Antibody recognition of a Nocardia prevent-host-death protein

A methionine projects from a helix of the target, a prevent-host-death family protein from Nocardia, into the space between the two variable domains of an antibody Fv. The structures and binding effects described here are plausible, but all are computed and none is measured.

Target sequence: MHFEEFRAVGALDEEIAADLADVASRYGSYVTISCHGRTVHALVLPMCWDVLQIRAGDLVTVITERGHRPSNDEDRRALQDFVDSFHRLTTPRRAVALQ

Starting Fv: VH: EVQLVESGGSVVQPGRALRLSCAASGITLSSHNMYWVRQAPGKGLEWLGYISPSGSKRYYADSVKGRFTISRDNSKNTLYLQMNSLRIEDTAVYYCAKLVVYISEDDYEEDVWGQGTTVTVSS VL: QSVLTQPRSVSGSPGQSVTISCTGTSSYIGDLVAVSWYQQHPGKAPKFMIYDVSNRASGVPDRFSGSKSGNTASLIISGLQAEDEADYYCSSFQFPKSIVFGGGTQLTVL

Predicted complex (target, then binder):
């Protein structure tokens, strides 16, 4: 099991939710994301992203567990990819352009 | 008391259209994804699609995509299913529902189902 | 055709236990996500029993329990009672944006 807690840099929308679910779909890990006392399975995000009510500055928790390939650190890689993608996809375009 | 009540089911010929309504009480529909599910006689449950709280997102099962439209009127606390180009295999009891597909750590939200309305498509 | 496979029927005697299985078509991803279980008596709407694999809905007796192992979710009913005779359906989220139901299992209490 791997876990990360962070402050969101921005909100989700339907397209970001679909992209995050696609990231999770590449791994055998069980990926969940939580905010405001609600938890959604990452694969369900395209249907339920808005129940999390994530806004910039909100505390978000992501957990990965039961990876299909334990010898490959699958849960750690899934967590790293999902969280990195979350930050990239929720960063305002203006801020990204300055980099 | 939370209640969903479907109406508008009838006997119609193939190729016709029909509109179902789902009136809610004790629950504010504008806060929830809402779903339609059907059950053909002697068969299991079939998910038809859902609509988001604002109505901005709508998704349909392949079996009805392009023929059925889910809509909502949040000011009337009412959900709709517009069924066009009806086929004999659309014969079923139609349920509106609030389905729980996430986990709340505080007060748990539960499924709410209507009692169903029957649509019969026959020549 | 359902992508979630349930046995057509199971039976048990009062006081005994039965297990109803729900098997996905893939080994892991896209199946058995947010698994729920429903009870349906004849002529009635489905009743919400179990959500997210193992959590009991409000008012559901603790003789109903749920679990998942690999590609199979299970509903376990212990201490069978006559009123448990019903049809039982599993459901799961199916990636990317749909919900699927199993074909249903008829439970008979002998």
């Amino acid at each position: 099991m791997h876990f990360e807690e962070f402050r969101a840099v921005g909100a989700l929308d339907e397209e970001i939710a679909a992209d995050l679910a696609d990231v999770a779909s590449r791994y055998g890990s069980y990926v969940t994301i939580s905010c405001h006392g609600r938890t959604v399975h990452a694969l369900v995000l395209p249907m339920c992203w808005d129940v999390l009510q994530i806004r910039a500055g909100d505390l978000v928790t992501v957990i990965t567990e039961r990876g299909h390939r334990p010898s490959n650190d699958e849960d750690r890689r899934a967590l790293q990819d999902f969280v990195d993608s979350f930050h990239r996809l929720t960063t305002p375009r203006r801020a990204v352009a300055l980099q | 008391e939370v209640q969903l009540v479907e109406s508008g089911g009838s006997v119609v010929q193939p190729g016709r259209a029909l509109r179902l309504s789902c009136a809610a009480s004790g629950i504010t529909l504008s806060s929830h994804n809402m779903y339609w599910v059907r059950q053909a006689p002697g068969k299991g449950l079939e998910w038809l699609g859902y609509i988001s709280p604002s109505g901005s997102k709508r998704y349909y099962a392949d079996s009805v995509k392009g023929r059925f439209t889910i809509s909502r009127d949040n000011s009337k606390n009412t959900l709709y299913l517009q069924m066009n180009s009806l086929r004999i295999e659309d014969t079923a009891v139609y349920y509106c529902a609030k389905l729980v597909v996430y986990i709340s750590e505080d007060d748990y939200e539960e499924d709410v189902w209507g009692q169903g309305t029957t649509v019969t498509v026959s020549s | 055709q359902s992508v979630l496979t349930q046995p057509r029927s199971v039976s048990g005697s009062p006081g005994q236990s039965v297990t109803i299985s729900c098997t996905g078509t893939s080994s892991y991803i896209g199946d058995l996500v947010a698994v729920s279980w429903y009870q349906q008596h004849p002529g009635k709407a489905p009743k919400f029993m179990i959500y997210d694999v193992s959590n009991r809905a409000s008012g559901v007796p603790d003789r109903f329990s749920g679990s998942k192992s690999g590609n199979t979710a299970s509903l376990i009913i212990s201490g069978l009672q006559a009123e448990d005779e019903a049809d039982y359906y599993c459901s799961s989220f199916q990636f990317p944006k749909s919900i699927v139901f199993g074909g249903g299992t008829q439970l008979t209490v002998l």

Antibody residues carry the label VH or VL, and residues without one belong to the target. Numbering runs sequentially along each chain and follows no antibody scheme.

In the starting model the methionine, M47, lies among VH Y35, VH Y50, VH V101, VL F93 and VL I99. Beside it are the nonpolar L43, V44, P46 and C48. Farther out, E14, R38 and D50 meet charged antibody side chains, and CDR-H3 pairs with the backbone at G37 and T39. Each mutant is made from, and compared with, the best design so far, called the parent.

The first mutant combines VH G55T with VL D52N and is predicted to improve binding. In CDR-H2, the threonine grazes W49, where glycine has no steady partner. In CDR-L2, the asparagine gives up the aspartate's hydrogen bond to H41 and just reaches Y30. Elsewhere, VH P53 settles against D50 and VH I103 against T39. A closer fit or the removal of a charge could be responsible, but the changes are not tested apart. This mutant becomes the parent.

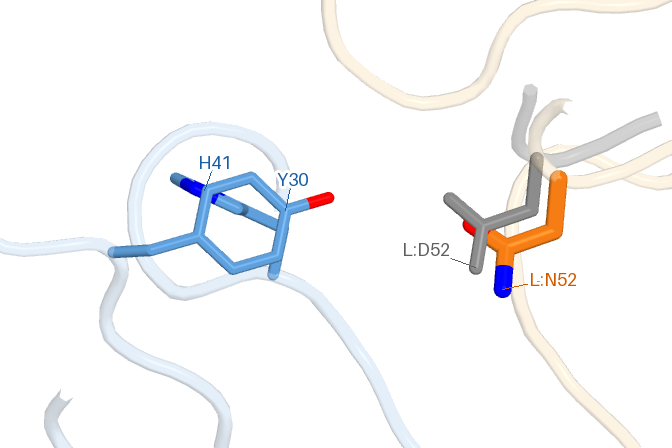
VL D52N, with the old side chain in gray, the new one in orange and target residues Y30 and H41 in blue. Here and below, any dashes link polar atoms that lie close in one sampled model; a bond that most other predictions lack is treated as absent in the text.

With VH E105V and VL K97I, computed binding goes down sharply. In the parent, VH E105 in CDR-H3 hydrogen-bonds to G37 through its backbone, while VL K97 in CDR-L3 forms a salt bridge with E14 and rests on P46. The mutant cannot be placed reliably on the target. Valine keeps the backbone groups but isoleucine cannot form a salt bridge, so the lysine is a plausible, unproven source of the loss.

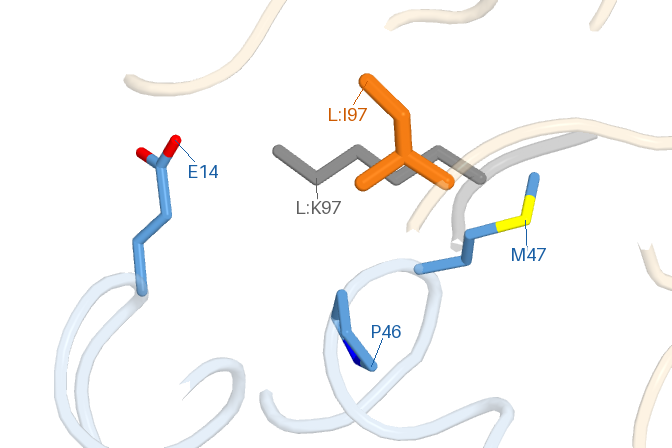
VL K97I beside target residues E14, P46 and M47.

VL I99V, in CDR-L3, is predicted to weaken binding greatly. The isoleucine lies against M47, and valine is only one carbon smaller. No dependable model of the mutant complex emerges, but the result suggests that the wall around the methionine needs the full reach of isoleucine.

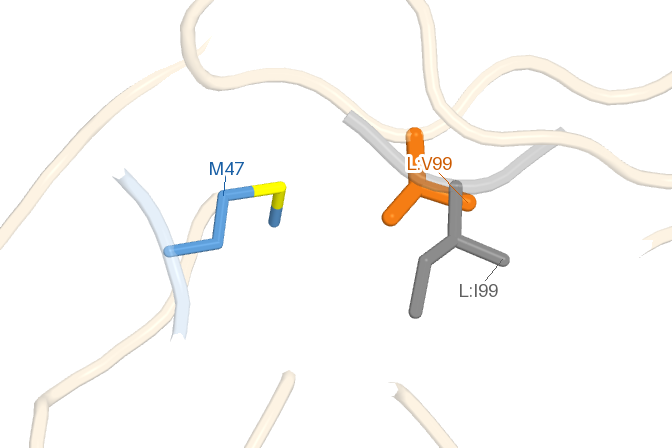
VL I99V next to target M47.

When VL F93L is made in the same loop, the modelled interaction gets much weaker. Phenylalanine spans L43, V44 and M47, whereas leucine keeps only V44. Both are hydrophobic, so what seems to matter is the breadth of the ring, which can cover neighbouring side chains on the helix.

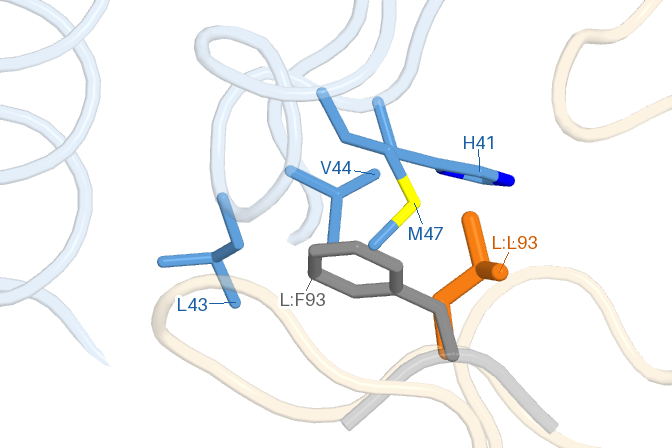
VL F93L with target residues H41, L43, V44 and M47.

VH Y102E, in CDR-H3, is predicted to impair binding severely. The tyrosine lies across R38, V40 and V51, and the mutant's position on the target is uncertain. A glutamate might pair with the arginine, but it would also replace a broad ring with a charge beside the valines, probably a poor exchange.

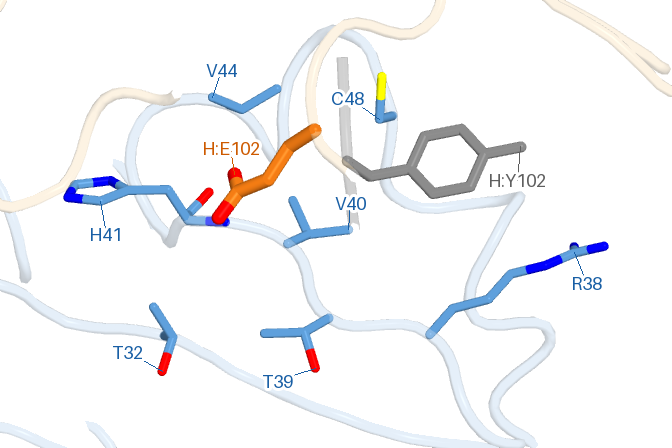
VH Y102E laid onto the parent's pose, among target residues including R38, V40 and V44.

Next door, VH V101L is predicted to strengthen binding. In the parent the valine touches V44 and C48, while the leucine touches M47 and C48. VH I103 meanwhile loses its packing against T39. The longer side chain probably fills the space beside the methionine better while keeping it nonpolar. The change is carried forward.

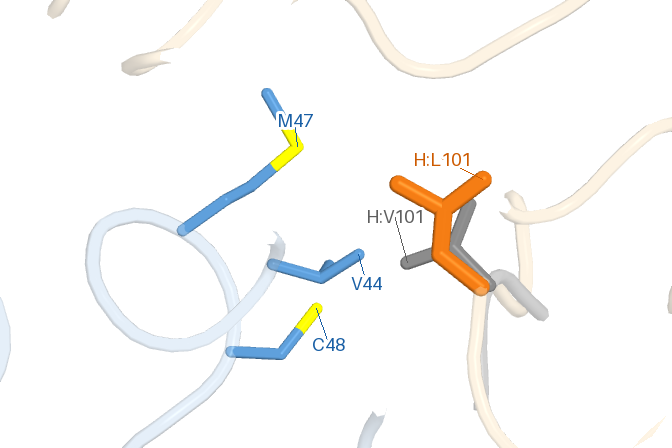
VH V101L with target residues V44, M47 and C48.

For the pair VH Y50H and VL I99M, computed binding falls steeply. The histidine in CDR-H2 still lies against M47, as the tyrosine does, but VL M99 only brushes it, where isoleucine makes firm contact. A smaller, more polar ring and a flexible, unbranched chain may each loosen the enclosure, and their shares cannot be separated.

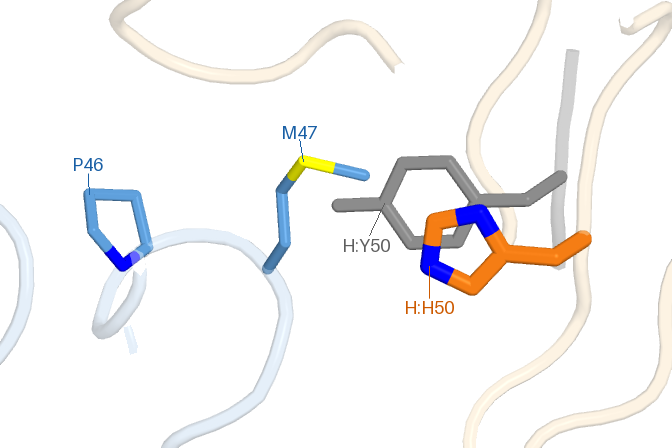
VH Y50H beside target residues P46 and M47.

VH E105D together with VL F95Y makes the modelled interaction stronger. Aspartate preserves both the backbone hydrogen bond and the packing at G37. The tyrosine in CDR-L3 stays on A21 but leaves L43, and neighbouring VL P96 comes to rest on P46. A small resettling of that loop may help, although the contacts do not clearly explain the gain. Both changes pass into the parent.

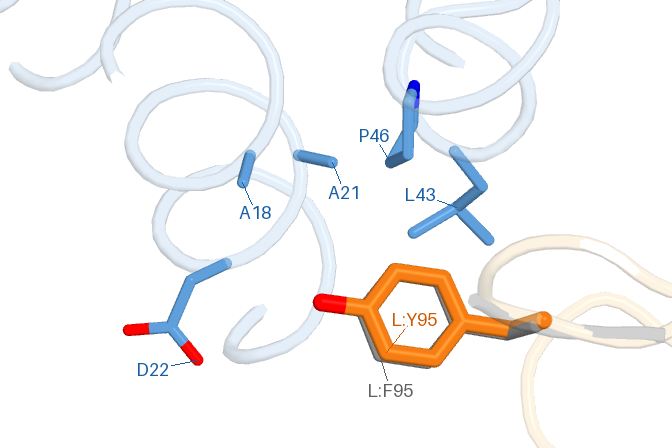
VL F95Y among target residues A18, A21, D22, L43 and P46.

The mutant bearing VL N52D and VL F93Y is predicted to weaken binding substantially. The restored aspartate hydrogen-bonds to Y30, which asparagine merely grazes, and the tyrosine covers L43, V44 and M47 as phenylalanine does. VL P96, however, comes away from P46. These differences hardly account for so large a loss, although stripping water from a carboxylate or a hydroxyl can cost more than a new hydrogen bond repays.

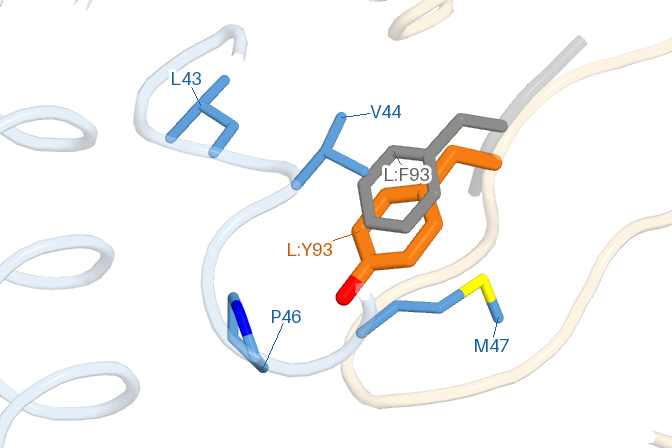
VL F93Y, made alongside VL N52D, with target residues L43, V44, P46 and M47.

Pairing VL F93Y with VH I103K instead leaves computed binding about the same. The lysine in CDR-H3 retains the backbone hydrogen bond to T39. The tyrosine keeps the ring's contacts and this time also hydrogen-bonds to the backbone of L43. Tyrosine thus appears tolerable here, perhaps when its hydroxyl finds a partner. That casts suspicion on VL N52D in the previous mutant, though the lysine could be masking a cost. The parent is retained.

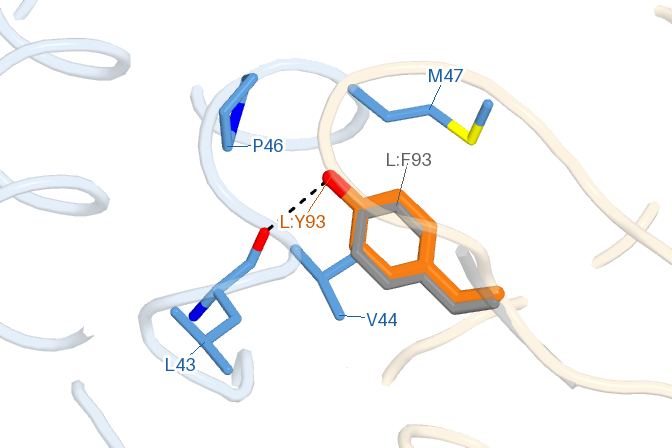
VL F93Y, made alongside VH I103K, with target residues L43, V44, P46 and M47.

VH Y35V with VH S54T is predicted to impair binding greatly. Valine in CDR-H1 loses the tyrosine's contact with M47. Threonine in CDR-H2 still hydrogen-bonds to D50 and now leans on W49, but lacks the serine's backbone bond and packing at D50. VH K57 and VL K97 lose their salt bridges to E14. A new hydrogen bond from VH T55 to E14 and contact between VL Y95 and S25 apparently cannot offset these losses.

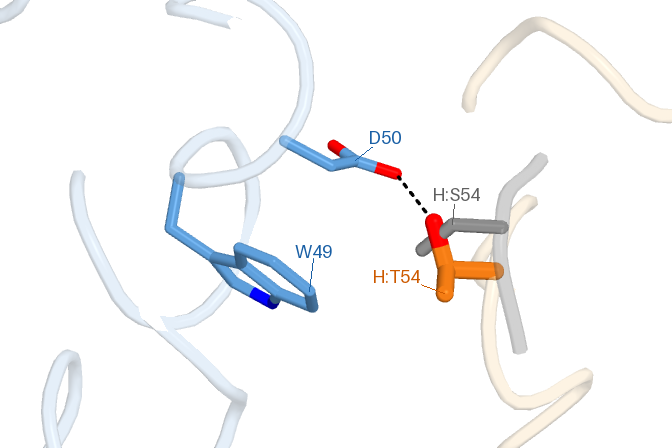
VH S54T beside target residues W49 and D50.

With the adjacent CDR-L3 changes VL K97M and VL S98L, the modelled interaction becomes far weaker. Methionine keeps the lysine's contact with P46 but cannot pair with E14, and leucine loses the serine's light touch on M47. VL P96 also leaves P46, while VL Y95 gains S25. As with VL K97I, the result fits a need for positive charge near E14, but again a second change prevents a firm assignment.

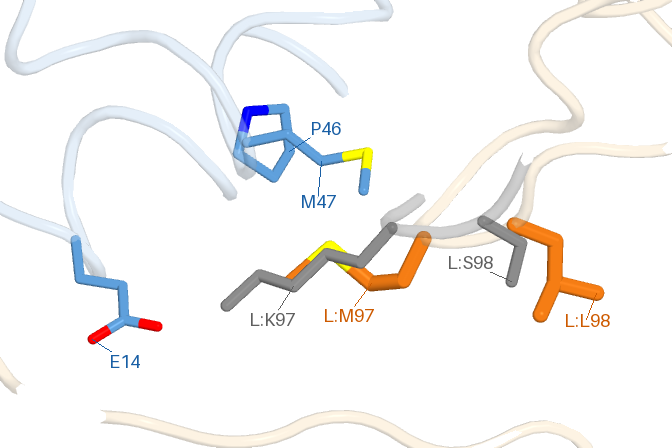
VL K97M and VL S98L with target residues E14, P46 and M47.

Combining VH I103Y and VL P96K sends computed binding far down. The tyrosine keeps the backbone bond to T39 and adds packing there, while the lysine trades proline's contact with P46 for a glancing one with D22. VL K68 gains a hydrogen bond to Y30, and VL Y95 engages S25 and the D22 backbone. Against this, packing is lost between VH L101 and C48 and between VH S54 and D50, and the salt bridge from VL K97 to E14 breaks. New contacts at the rim seem a poor substitute for the established ones.

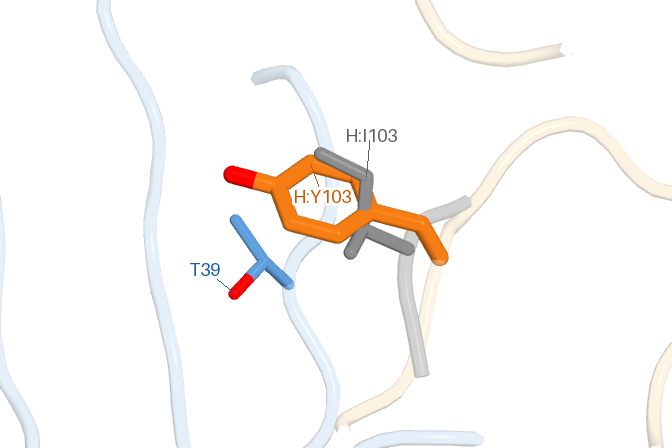
VH I103Y next to target T39.

VH Y35R alone is predicted to weaken binding severely. Unlike tyrosine, arginine finds no lasting contact with M47 or any other target residue. VL I29 and VL Y95 gain S25, while VH S54 loses its packing against D50 and VL P96 leaves P46. Neither short, nonpolar valine nor long, charged arginine maintains the contact from this position, which suggests that the aromatic ring is what suits the methionine.

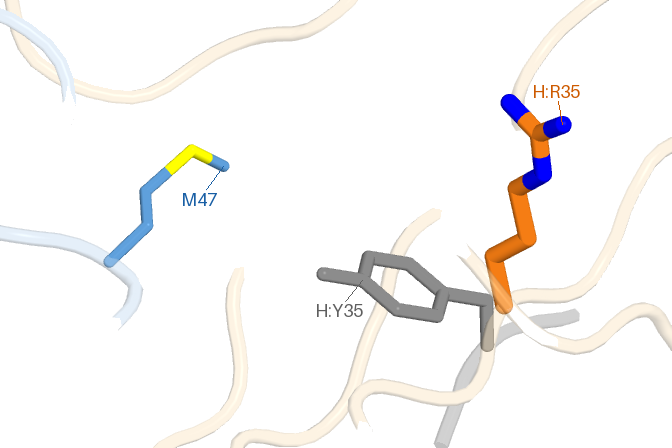
VH Y35R next to target M47.

With VH S54G and VL N52K, the modelled interaction gets weaker. Glycine gives up the serine's hydrogen bonds and packing at D50. Lysine skims T39 and H41 as well as Y30 without engaging any of them firmly. The loss at D50 is the simplest explanation, although the lysine may contribute.

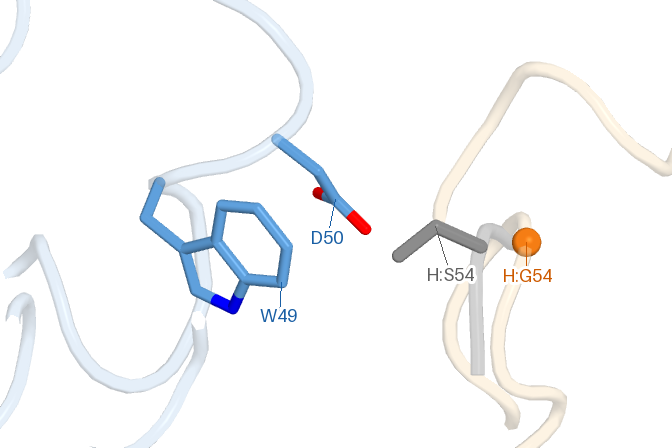
VH S54G beside target residues W49 and D50.

The best design is therefore the parent carrying VH G55T, VH V101L, VH E105D, VL D52N and VL F95Y. Its predicted binding is far stronger than that of the starting Fv, and its interface is modelled with moderate confidence.

Final Fv: VH: EVQLVESGGSVVQPGRALRLSCAASGITLSSHNMYWVRQAPGKGLEWLGYISPSTSKRYYADSVKGRFTISRDNSKNTLYLQMNSLRIEDTAVYYCAKLVLYISDDDYEEDVWGQGTTVTVSS VL: QSVLTQPRSVSGSPGQSVTISCTGTSSYIGDLVAVSWYQQHPGKAPKFMIYNVSNRASGVPDRFSGSKSGNTASLIISGLQAEDEADYYCSSFQYPKSIVFGGGTQLTVL

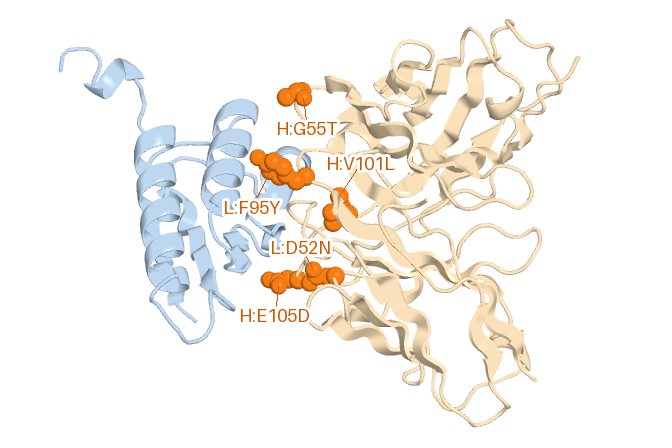
The final complex, with the target in pale blue, the Fv in pale orange and the side chains that differ from the start as orange spheres.

The predictions favor a close, largely nonpolar enclosure for M47 and its helix, with aromatic rings at VH 35 and VL 93, isoleucine at VL 99 and leucine at VH 101. They also favor tyrosine at VH 102, over R38, V40 and V51. Single changes support each of these choices. Paired changes give less direct support to VH Y50 on M47, VH S54 at D50, VL P96 on P46, VL K97 near E14 and a neutral asparagine at VL 52. VH 103 and VH 105 hydrogen-bond to the target through their backbones, so their side-chain needs are less clear. The changes to avoid, on this computed evidence, are those that shrink the side chains around M47, put a charge in place of a contacting ring, or sacrifice the polar links to E14 and D50 for extra contact at the rim.